The target was a beta-lactamase hydrolase-like protein from Pseudovibrio. Its binding site spanned helices, a strand and nearby loops, where acidic side chains surrounded exposed leucine and tyrosine residues.

Target sequence: MFSNLLQKISGGGGGQLRARQLTEDYWVAGQLYPEDMEKAREQGFRSIVCNRPDDEAPNQPTYLEVSGAAEEQGLEHIYIPIGPGTDFAEAGQELIDFLAEAPRPVLAYCRSGNRSTMLWRSINM

The binder was an antibody Fv made of heavy and light variable domains. Residues were numbered sequentially along each chain.

Starting binder: VH: QVQLQQSGPRLVRPSQTLSLTCAISGDSVTKSKTGWNWIRQSPSRGLEWLGYTYYDGSWKNDYAVSVKSRITVNPDTSRNQFTLQLNSVTPEDTALYYCARPFGTPALDYWGQGTLVTVSS VL: QSALTQPASVSGSPGQSITISCTGTSSDVSSIKYVSWYQQHPDKAPKVLLYYVKKRASGVSSRFSGSKSGNTASLTISGLQAEDQADYHCSSVNSKRIFVFGGGTKLTVL

This is the structural model for those sequences.
Amino acid sequence: MFSNLLQKISGGGGGQLRARQLTEDYWVAGQLYPEDMEKAREQGFRSIVCNRPDDEAPNQPTYLEVSGAAEEQGLEHIYIPIGPGTDFAEAGQELIDFLAEAPRPVLAYCRSGNRSTMLWRSINM
Amino acid sequence: QVQLQQSGPRLVRPSQTLSLTCAISGDSVTKSKTGWNWIRQSPSRGLEWLGYTYYDGSWKNDYAVSVKSRITVNPDTSRNQFTLQLNSVTPEDTALYYCARPFGTPALDYWGQGTLVTVSS
Amino acid sequence: QSALTQPASVSGSPGQSITISCTGTSSDVSSIKYVSWYQQHPDKAPKVLLYYVKKRASGVSSRFSGSKSGNTASLTISGLQAEDQADYHCSSVNSKRIFVFGGGTKLTVL
Repeated sequence: MFSNLLQKISGGGGGQLRARQLTEDYWVAGQLYPEDMEKAREQGFRSIVCNRPDDEAPNQPTYLEVSGAAEEQGLEHIYIPIGPGTDFAEAGQELIDFLAEAPRPVLAYCRSGNRSTMLWRSINM
Repeated sequence: QVQLQQSGPRLVRPSQTLSLTCAISGDSVTKSKTGWNWIRQSPSRGLEWLGYTYYDGSWKNDYAVSVKSRITVNPDTSRNQFTLQLNSVTPEDTALYYCARPFGTPALDYWGQGTLVTVSS
Repeated sequence: QSALTQPASVSGSPGQSITISCTGTSSDVSSIKYVSWYQQHPDKAPKVLLYYVKKRASGVSSRFSGSKSGNTASLTISGLQAEDQADYHCSSVNSKRIFVFGGGTKLTVL
């Protein structure tokens, strides 16, 4: 378990998710797909945060699709969309509340990971 | 703005097939990963989801177990609509029928106007 | 019996807050996270209020809020108004887009 997490932290290889570590317990990634949820579990993640609003792009998986696969893998999940007009104070508070009980480590995603990073930083400044 | 306009008969005799149509404006029935749903409502059963048709590179369907043997939901891409067929109806199929769809969420946020269908001799 | 249980009726006076519950009937309803809430006035189609437990649909007043705890999702209406008198339905959906509805709750404003 712990060694698998360290292996994933040190880098992505073929068949592993690309994710950037922000802290020991918090990682960010670009778009995740339902089939990535098994890989996320195998890499040691226990919670998924979706920061990408549904319907941003054609062929984008919805939160329902990704989180349904997360459920099948025993991953906790939450939808905190970040888009135009988002109140970061409200979104940040929602993330704080989730993280208070979420099993760790946590993997957050949006299109590229940048919005996920911004939200994380907004509550850790 | 998306609108769903229903049509179809309001009286059907027992053992016949109930057929309803839902015409779509402001959107396409082929919109990817959008379920086109039928729901009915009666005093005894409340709201009851019946089934959908759904495009994801190919057409897929799923139906409520209670009606699965009798129901078909089909798209009609040339007329931008979808239909409900419910075979072998009985008076217990008397209900207010709705078509509905989600819009980027798991909720059914666009509903047709409803069609009250009575099944009786 | 519905897989989602709602009280048959609730009541409140103008200005009060009321809460309507929606409870899964098994431990597998940990996916209560997909609960949506609908308001239905007489002779009208249902109108979505909330989805994913607490996300408000466009144009829905902040007086409507949602929460969950364990296997129960809750709809709270604050500042109760006469026009809030309606039927309220919860629903859940799975990853295959199969829907179930609760039995519905009639809200009476006294």

Every structure and binding effect described here was predicted by computation, not measured. Each mutant was compared with the baseline, the best design up to that point. Binder residues are marked heavy or light, and unmarked residues belong to the target.

## Mutant 1: light Y34→L

Light Y34, in CDR-L1, rested against L64 and hydrogen-bonded to S67 and the backbone of G68. When leucine took its place, predicted binding went down, and the starting design remained the baseline. The mutant could not be placed reliably on the target, but leucine's inability to form side-chain hydrogen bonds offered a plausible cause.

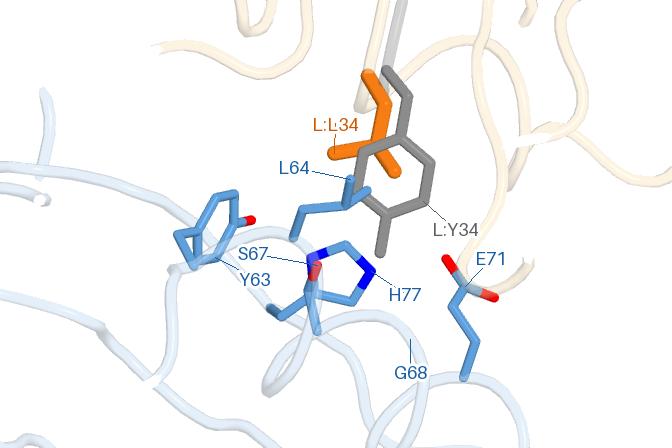
Light Y34→L near target L64, S67 and G68, with the old side chain gray, the new one orange and target residues blue. These views use one predicted model apiece and draw its polar contacts as dashes; some don't hold up in repeat predictions, and the text doesn't count them.

## Mutant 2: light R97→Y

Light R97, in CDR-L3, formed a salt bridge with E65. Computed binding after its replacement by tyrosine was greatly improved, and this mutant became the baseline. The tyrosine hydrogen-bonded to T62 and E65 while lying against L64 and E65. Elsewhere, light Y52 gained contact with L64 and heavy K33 lost its salt bridge to E65. A ring with a polar tip apparently suited this patch better than charge pairing did.

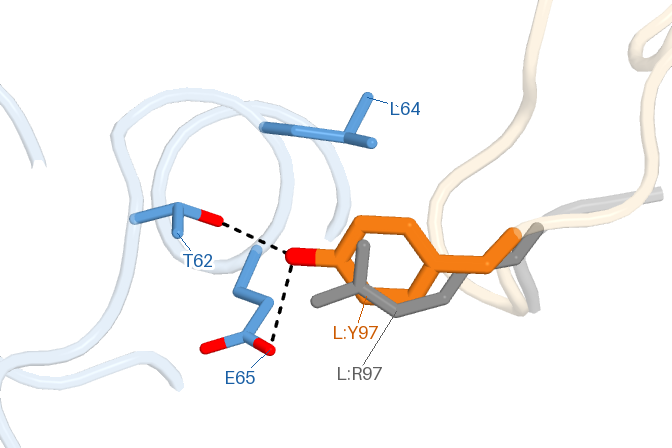
Light R97→Y with target T62, L64 and E65.

## Mutant 3: light Y34→F

In the new baseline, light Y34 still touched L64 and hydrogen-bonded to S67. With phenylalanine there, the modelled binder appeared to bind far less tightly, so the replacement was dropped. No dependable pose emerged. Because phenylalanine lacks only the hydroxyl, the result suggested that the bond to S67 mattered.

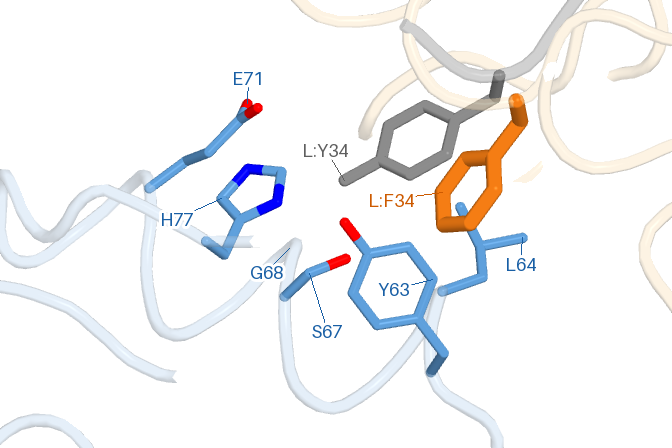
Light Y34→F, laid onto the earlier design's pose, near target L64 and S67.

## Mutant 4: light Y97→H

Light Y97 linked T62 and E65 through hydrogen bonds and covered part of L64. In the histidine mutant, the predicted hold on the target was weaker, and tyrosine was retained. Histidine kept the contacts with E65 but not those with T62 or L64, although light K33 gained contact with H77. The smaller ring probably could not span the patch.

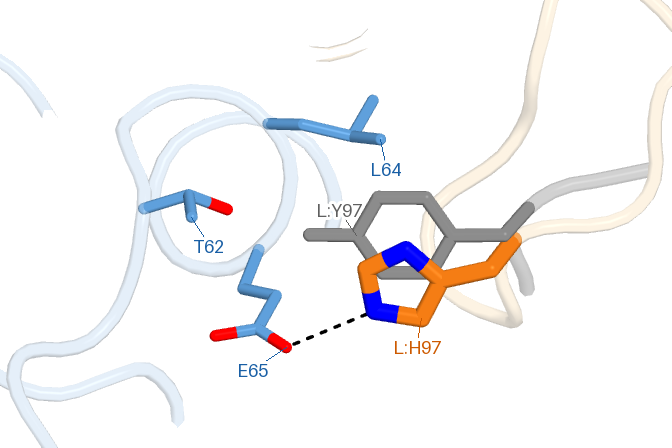
Light Y97→H with target T62, L64 and E65.

## Mutant 5: light K54→E

Light K54, in CDR-L2, formed a salt bridge with E94. The glutamate mutant seemed, in the prediction, to bind much less strongly than the baseline and was set aside. Its placement was too uncertain to assign contacts, but the reversed charge likely turned attraction to E94 into repulsion.

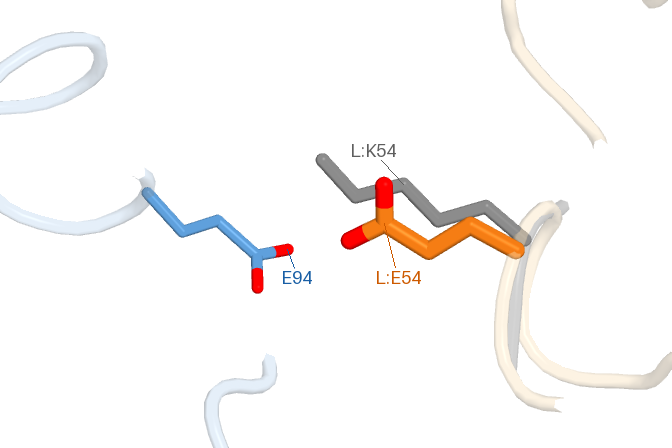
Light K54→E, laid onto the earlier design's pose, beside target E94.

## Mutant 6: light S31→K

Light S31, in CDR-L1, made no consistent contact with the target. When lysine was introduced, predicted binding went up, and the replacement joined light R97→Y in the baseline. The lysine lay against E71 and formed a salt bridge with it, while light K33 gained contact with H77. The longer, positive side chain presumably reached a carboxylate that serine could not.

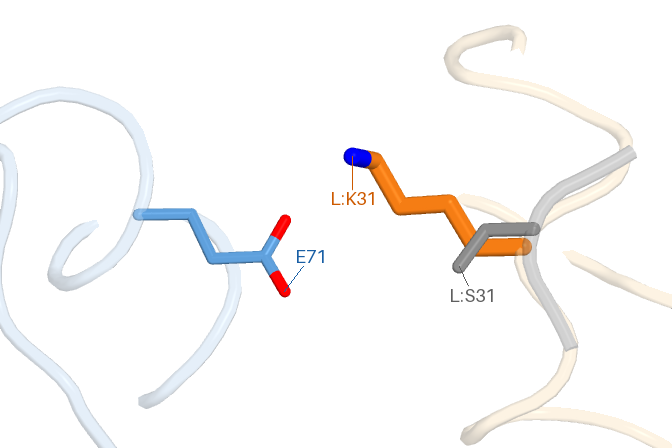
Light S31→K beside target E71.

## Mutant 7: light Y34→F

This replacement was repeated with light K31 present, and with light Y34 still touching L64 and bonding to S67. Computed binding was again sharply reduced, and the baseline stood. This time a pose was obtained, with phenylalanine against L64, S67 and H77 but without the hydrogen bond. Light K33 gained a salt bridge to E76 and light K55 a bond to the Y79 backbone. However, light K31 lost its bridge to E71, light Y52 its packing with D54, and light K55 its contact with P81. The ring alone apparently could not preserve the interface.

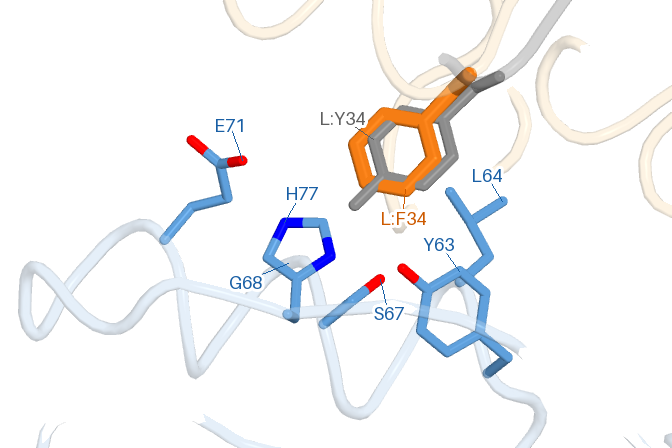
Light Y34→F with target L64, S67 and H77.

## Mutant 8: light Y52→R

Light Y52, in CDR-L2, nestled among D54, Y63, L64 and Y79, hydrogen-bonding to D54 and the L64 backbone. With arginine there, the binder was predicted to bind far less tightly, and tyrosine stayed. No reliable complex was obtained. Even beside an aspartate, a flexible cation was probably a poor substitute for a ring fitted among largely nonpolar neighbours.

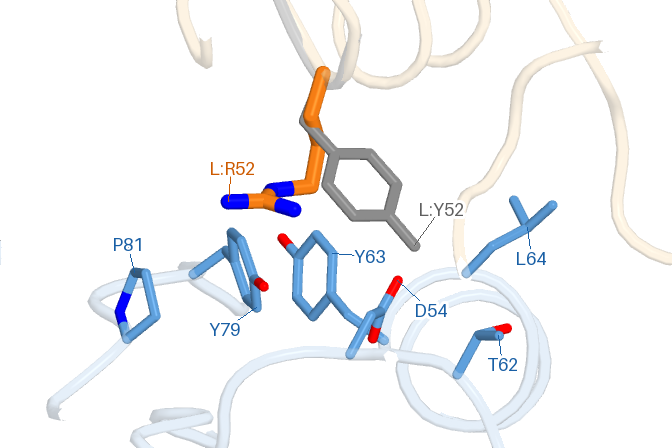
Light Y52→R, laid onto the earlier design's pose, among target D54, Y63, L64 and Y79.

## Mutant 9: heavy G104→V

Heavy G104, in CDR-H3, only grazed D54, D55 and T62. In the valine mutant, the modelled hold on the target was weaker, so glycine was kept. Valine merely brushed D55, and light K33 gained a salt bridge to E76. The contacts did not explain the loss, though the loop may have needed glycine's small size or backbone freedom.

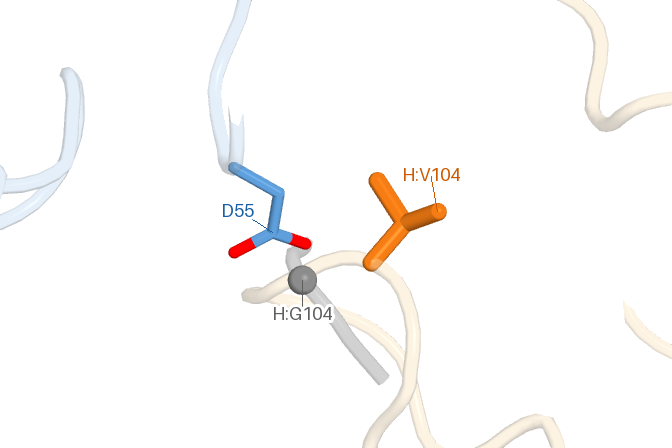
Heavy G104→V near target D55, with the old binder laid onto the new pose.

## Mutant 10: heavy F103→R

Heavy F103, also in CDR-H3, made marginal contact with D55. The arginine mutant was expected to bind about as strongly as the baseline and was not adopted. Arginine likewise only skimmed D55, forming no salt bridge, which suggested that this side chain contributed little. Light K31 lost its bridge to E71 without an evident net cost.

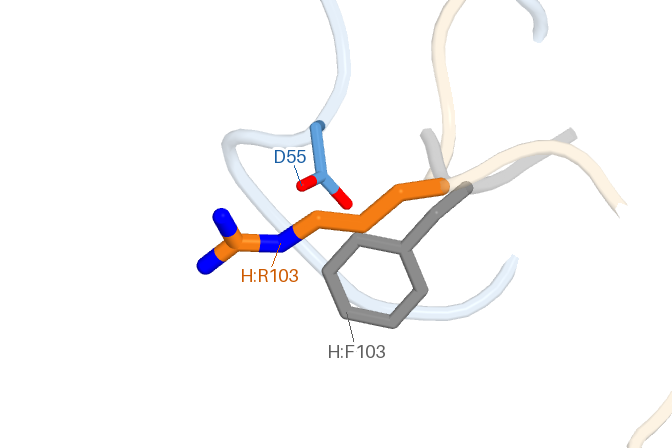
Heavy F103→R near target D55.

## Mutant 11: light Y34→T

Light Y34 supplied a ring against L64 and a hydroxyl for S67. When threonine was substituted, predicted binding fell steeply, and the baseline was kept. Threonine scarcely reached L64 and made no bond to S67. Light K31 lost its bridge to E71 and light Y52 its contacts with D54, while light K33 paired with E76 and light K55 bonded to the Y79 backbone. Together with the leucine and phenylalanine results, this implied that the position needed a hydroxyl held at the end of a ring.

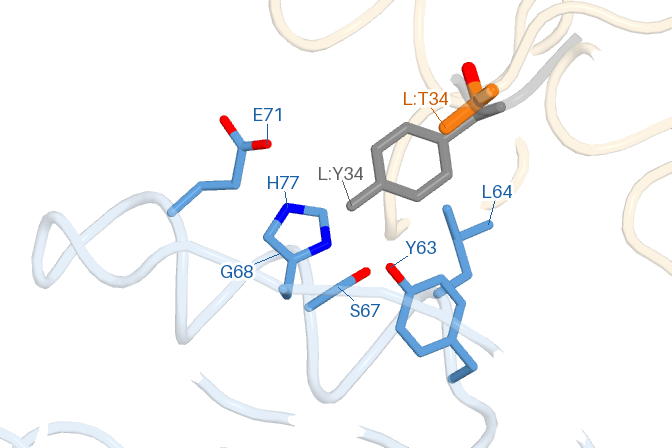
Light Y34→T with target L64, S67 and E71.

## Mutant 12: light Y97→Q

Light Y97 engaged T62, L64 and E65. Modelled binding after its replacement by glutamine was greatly reduced, and the mutant was discarded. Glutamine held no lasting contact, and light Y52 no longer packed against D54. New links from light K33 to E76 and from light K55 to the Y79 backbone did not compensate. As arginine and histidine had also trailed tyrosine, polar groups seemed insufficient without a ring large enough to reach L64.

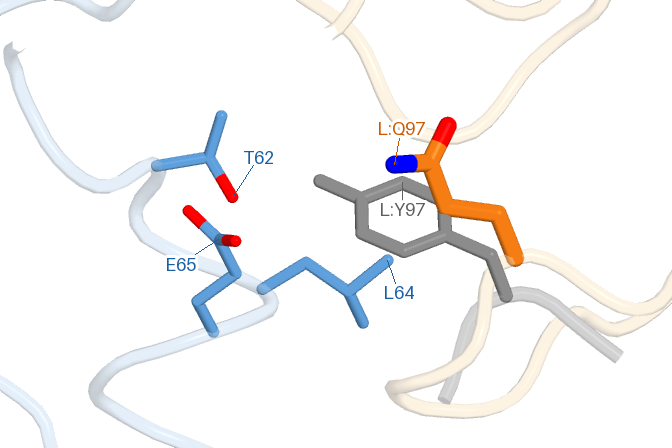
Light Y97→Q with target T62, L64 and E65.

## Mutant 13: light Y52→A

Light Y52 filled the space among D54, Y63, L64 and Y79. With alanine in its place, the binder appeared to bind far less tightly in the prediction, leaving the baseline in place. The pose was unresolved. As with arginine, loss of the fitted ring and its hydroxyl was the likely cause.

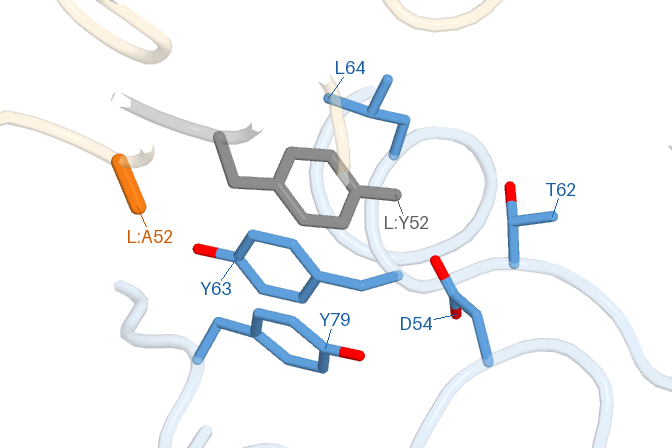
Light Y52→A among target D54, Y63, L64 and Y79.

## Mutant 14: light N94→R

Light N94, in CDR-L3, touched L64 only faintly. In the arginine mutant, the computed hold on the target was much weaker, and asparagine was retained. Arginine found no stable partner, light Y52 lost its packing with D54, and light K33 gained a bridge to E76. These changes hardly explained so large an effect; the asparagine may have supported the loop carrying light Y97.

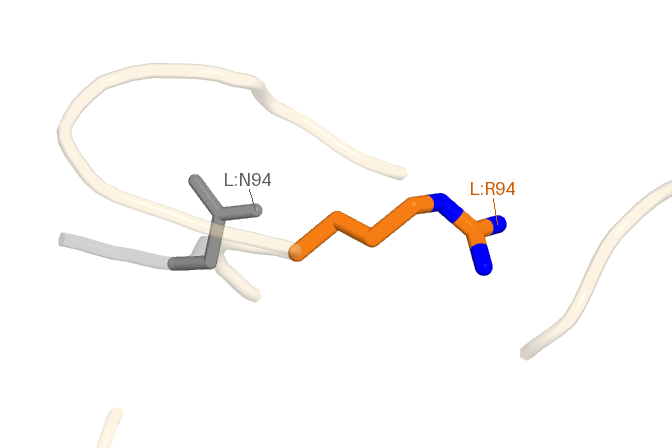
Light N94→R, with the old binder laid onto the new pose and no target residue close enough to draw.

## Mutant 15: light K54→Y

Light K54 paired with the carboxylate of E94. The tyrosine mutant was predicted to bind less strongly than the baseline and was not kept. Tyrosine made no persistent contact, and the binder shifted, gaining a backbone hydrogen bond from heavy G104 to D55 while light Y52 lost its packing with D54. Removing the positive charge cost less than reversing it, consistent with an electrostatic role.

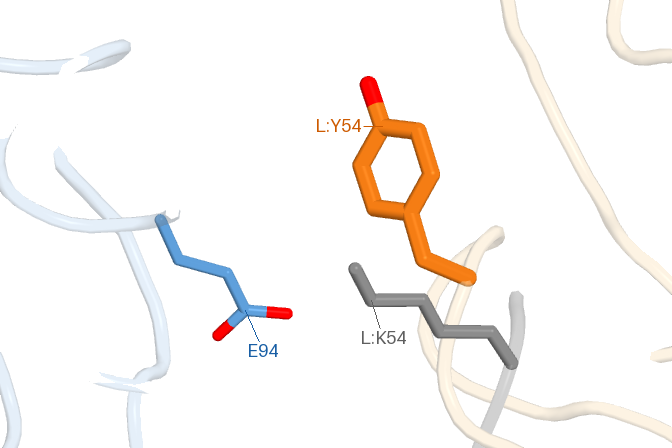
Light K54→Y beside target E94.

## The resulting design

The best design carried light R97→Y and light S31→K. It was predicted to bind far better than the starting binder, and its interface was modelled with moderate confidence.

Final binder: VH: QVQLQQSGPRLVRPSQTLSLTCAISGDSVTKSKTGWNWIRQSPSRGLEWLGYTYYDGSWKNDYAVSVKSRITVNPDTSRNQFTLQLNSVTPEDTALYYCARPFGTPALDYWGQGTLVTVSS VL: QSALTQPASVSGSPGQSITISCTGTSSDVSKIKYVSWYQQHPDKAPKVLLYYVKKRASGVSSRFSGSKSGNTASLTISGLQAEDQADYHCSSVNSKYIFVFGGGTKLTVL

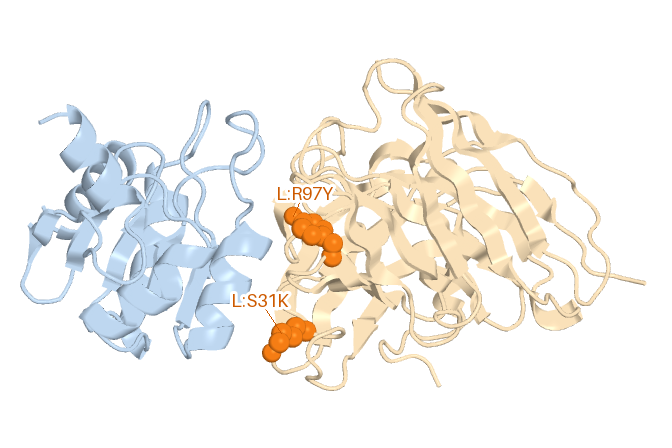
The whole final complex, with the target pale blue, the binder pale orange and side chains that differ from the start as orange spheres.

The predictions favored an interface carried by tyrosines at light positions 34, 52 and 97, each setting a ring against L64 while hydrogen-bonding nearby. Light Y34 bonded to S67, light Y52 to D54 and the L64 backbone, and light Y97 to T62 and E65. Around this core they favored long, positive side chains within reach of a carboxylate, with light K31 at E71 and light K54 at E94. Light K33, light K55 and light V93 also made contacts but were never varied.

The predictions disfavored every tested replacement of those tyrosines, as well as removal or reversal of the charge at light position 54, valine at heavy position 104 and arginine at light position 94. Despite the acidic surface, added positive charge improved predicted binding only where the new side chain formed a salt bridge and left the aromatic core intact.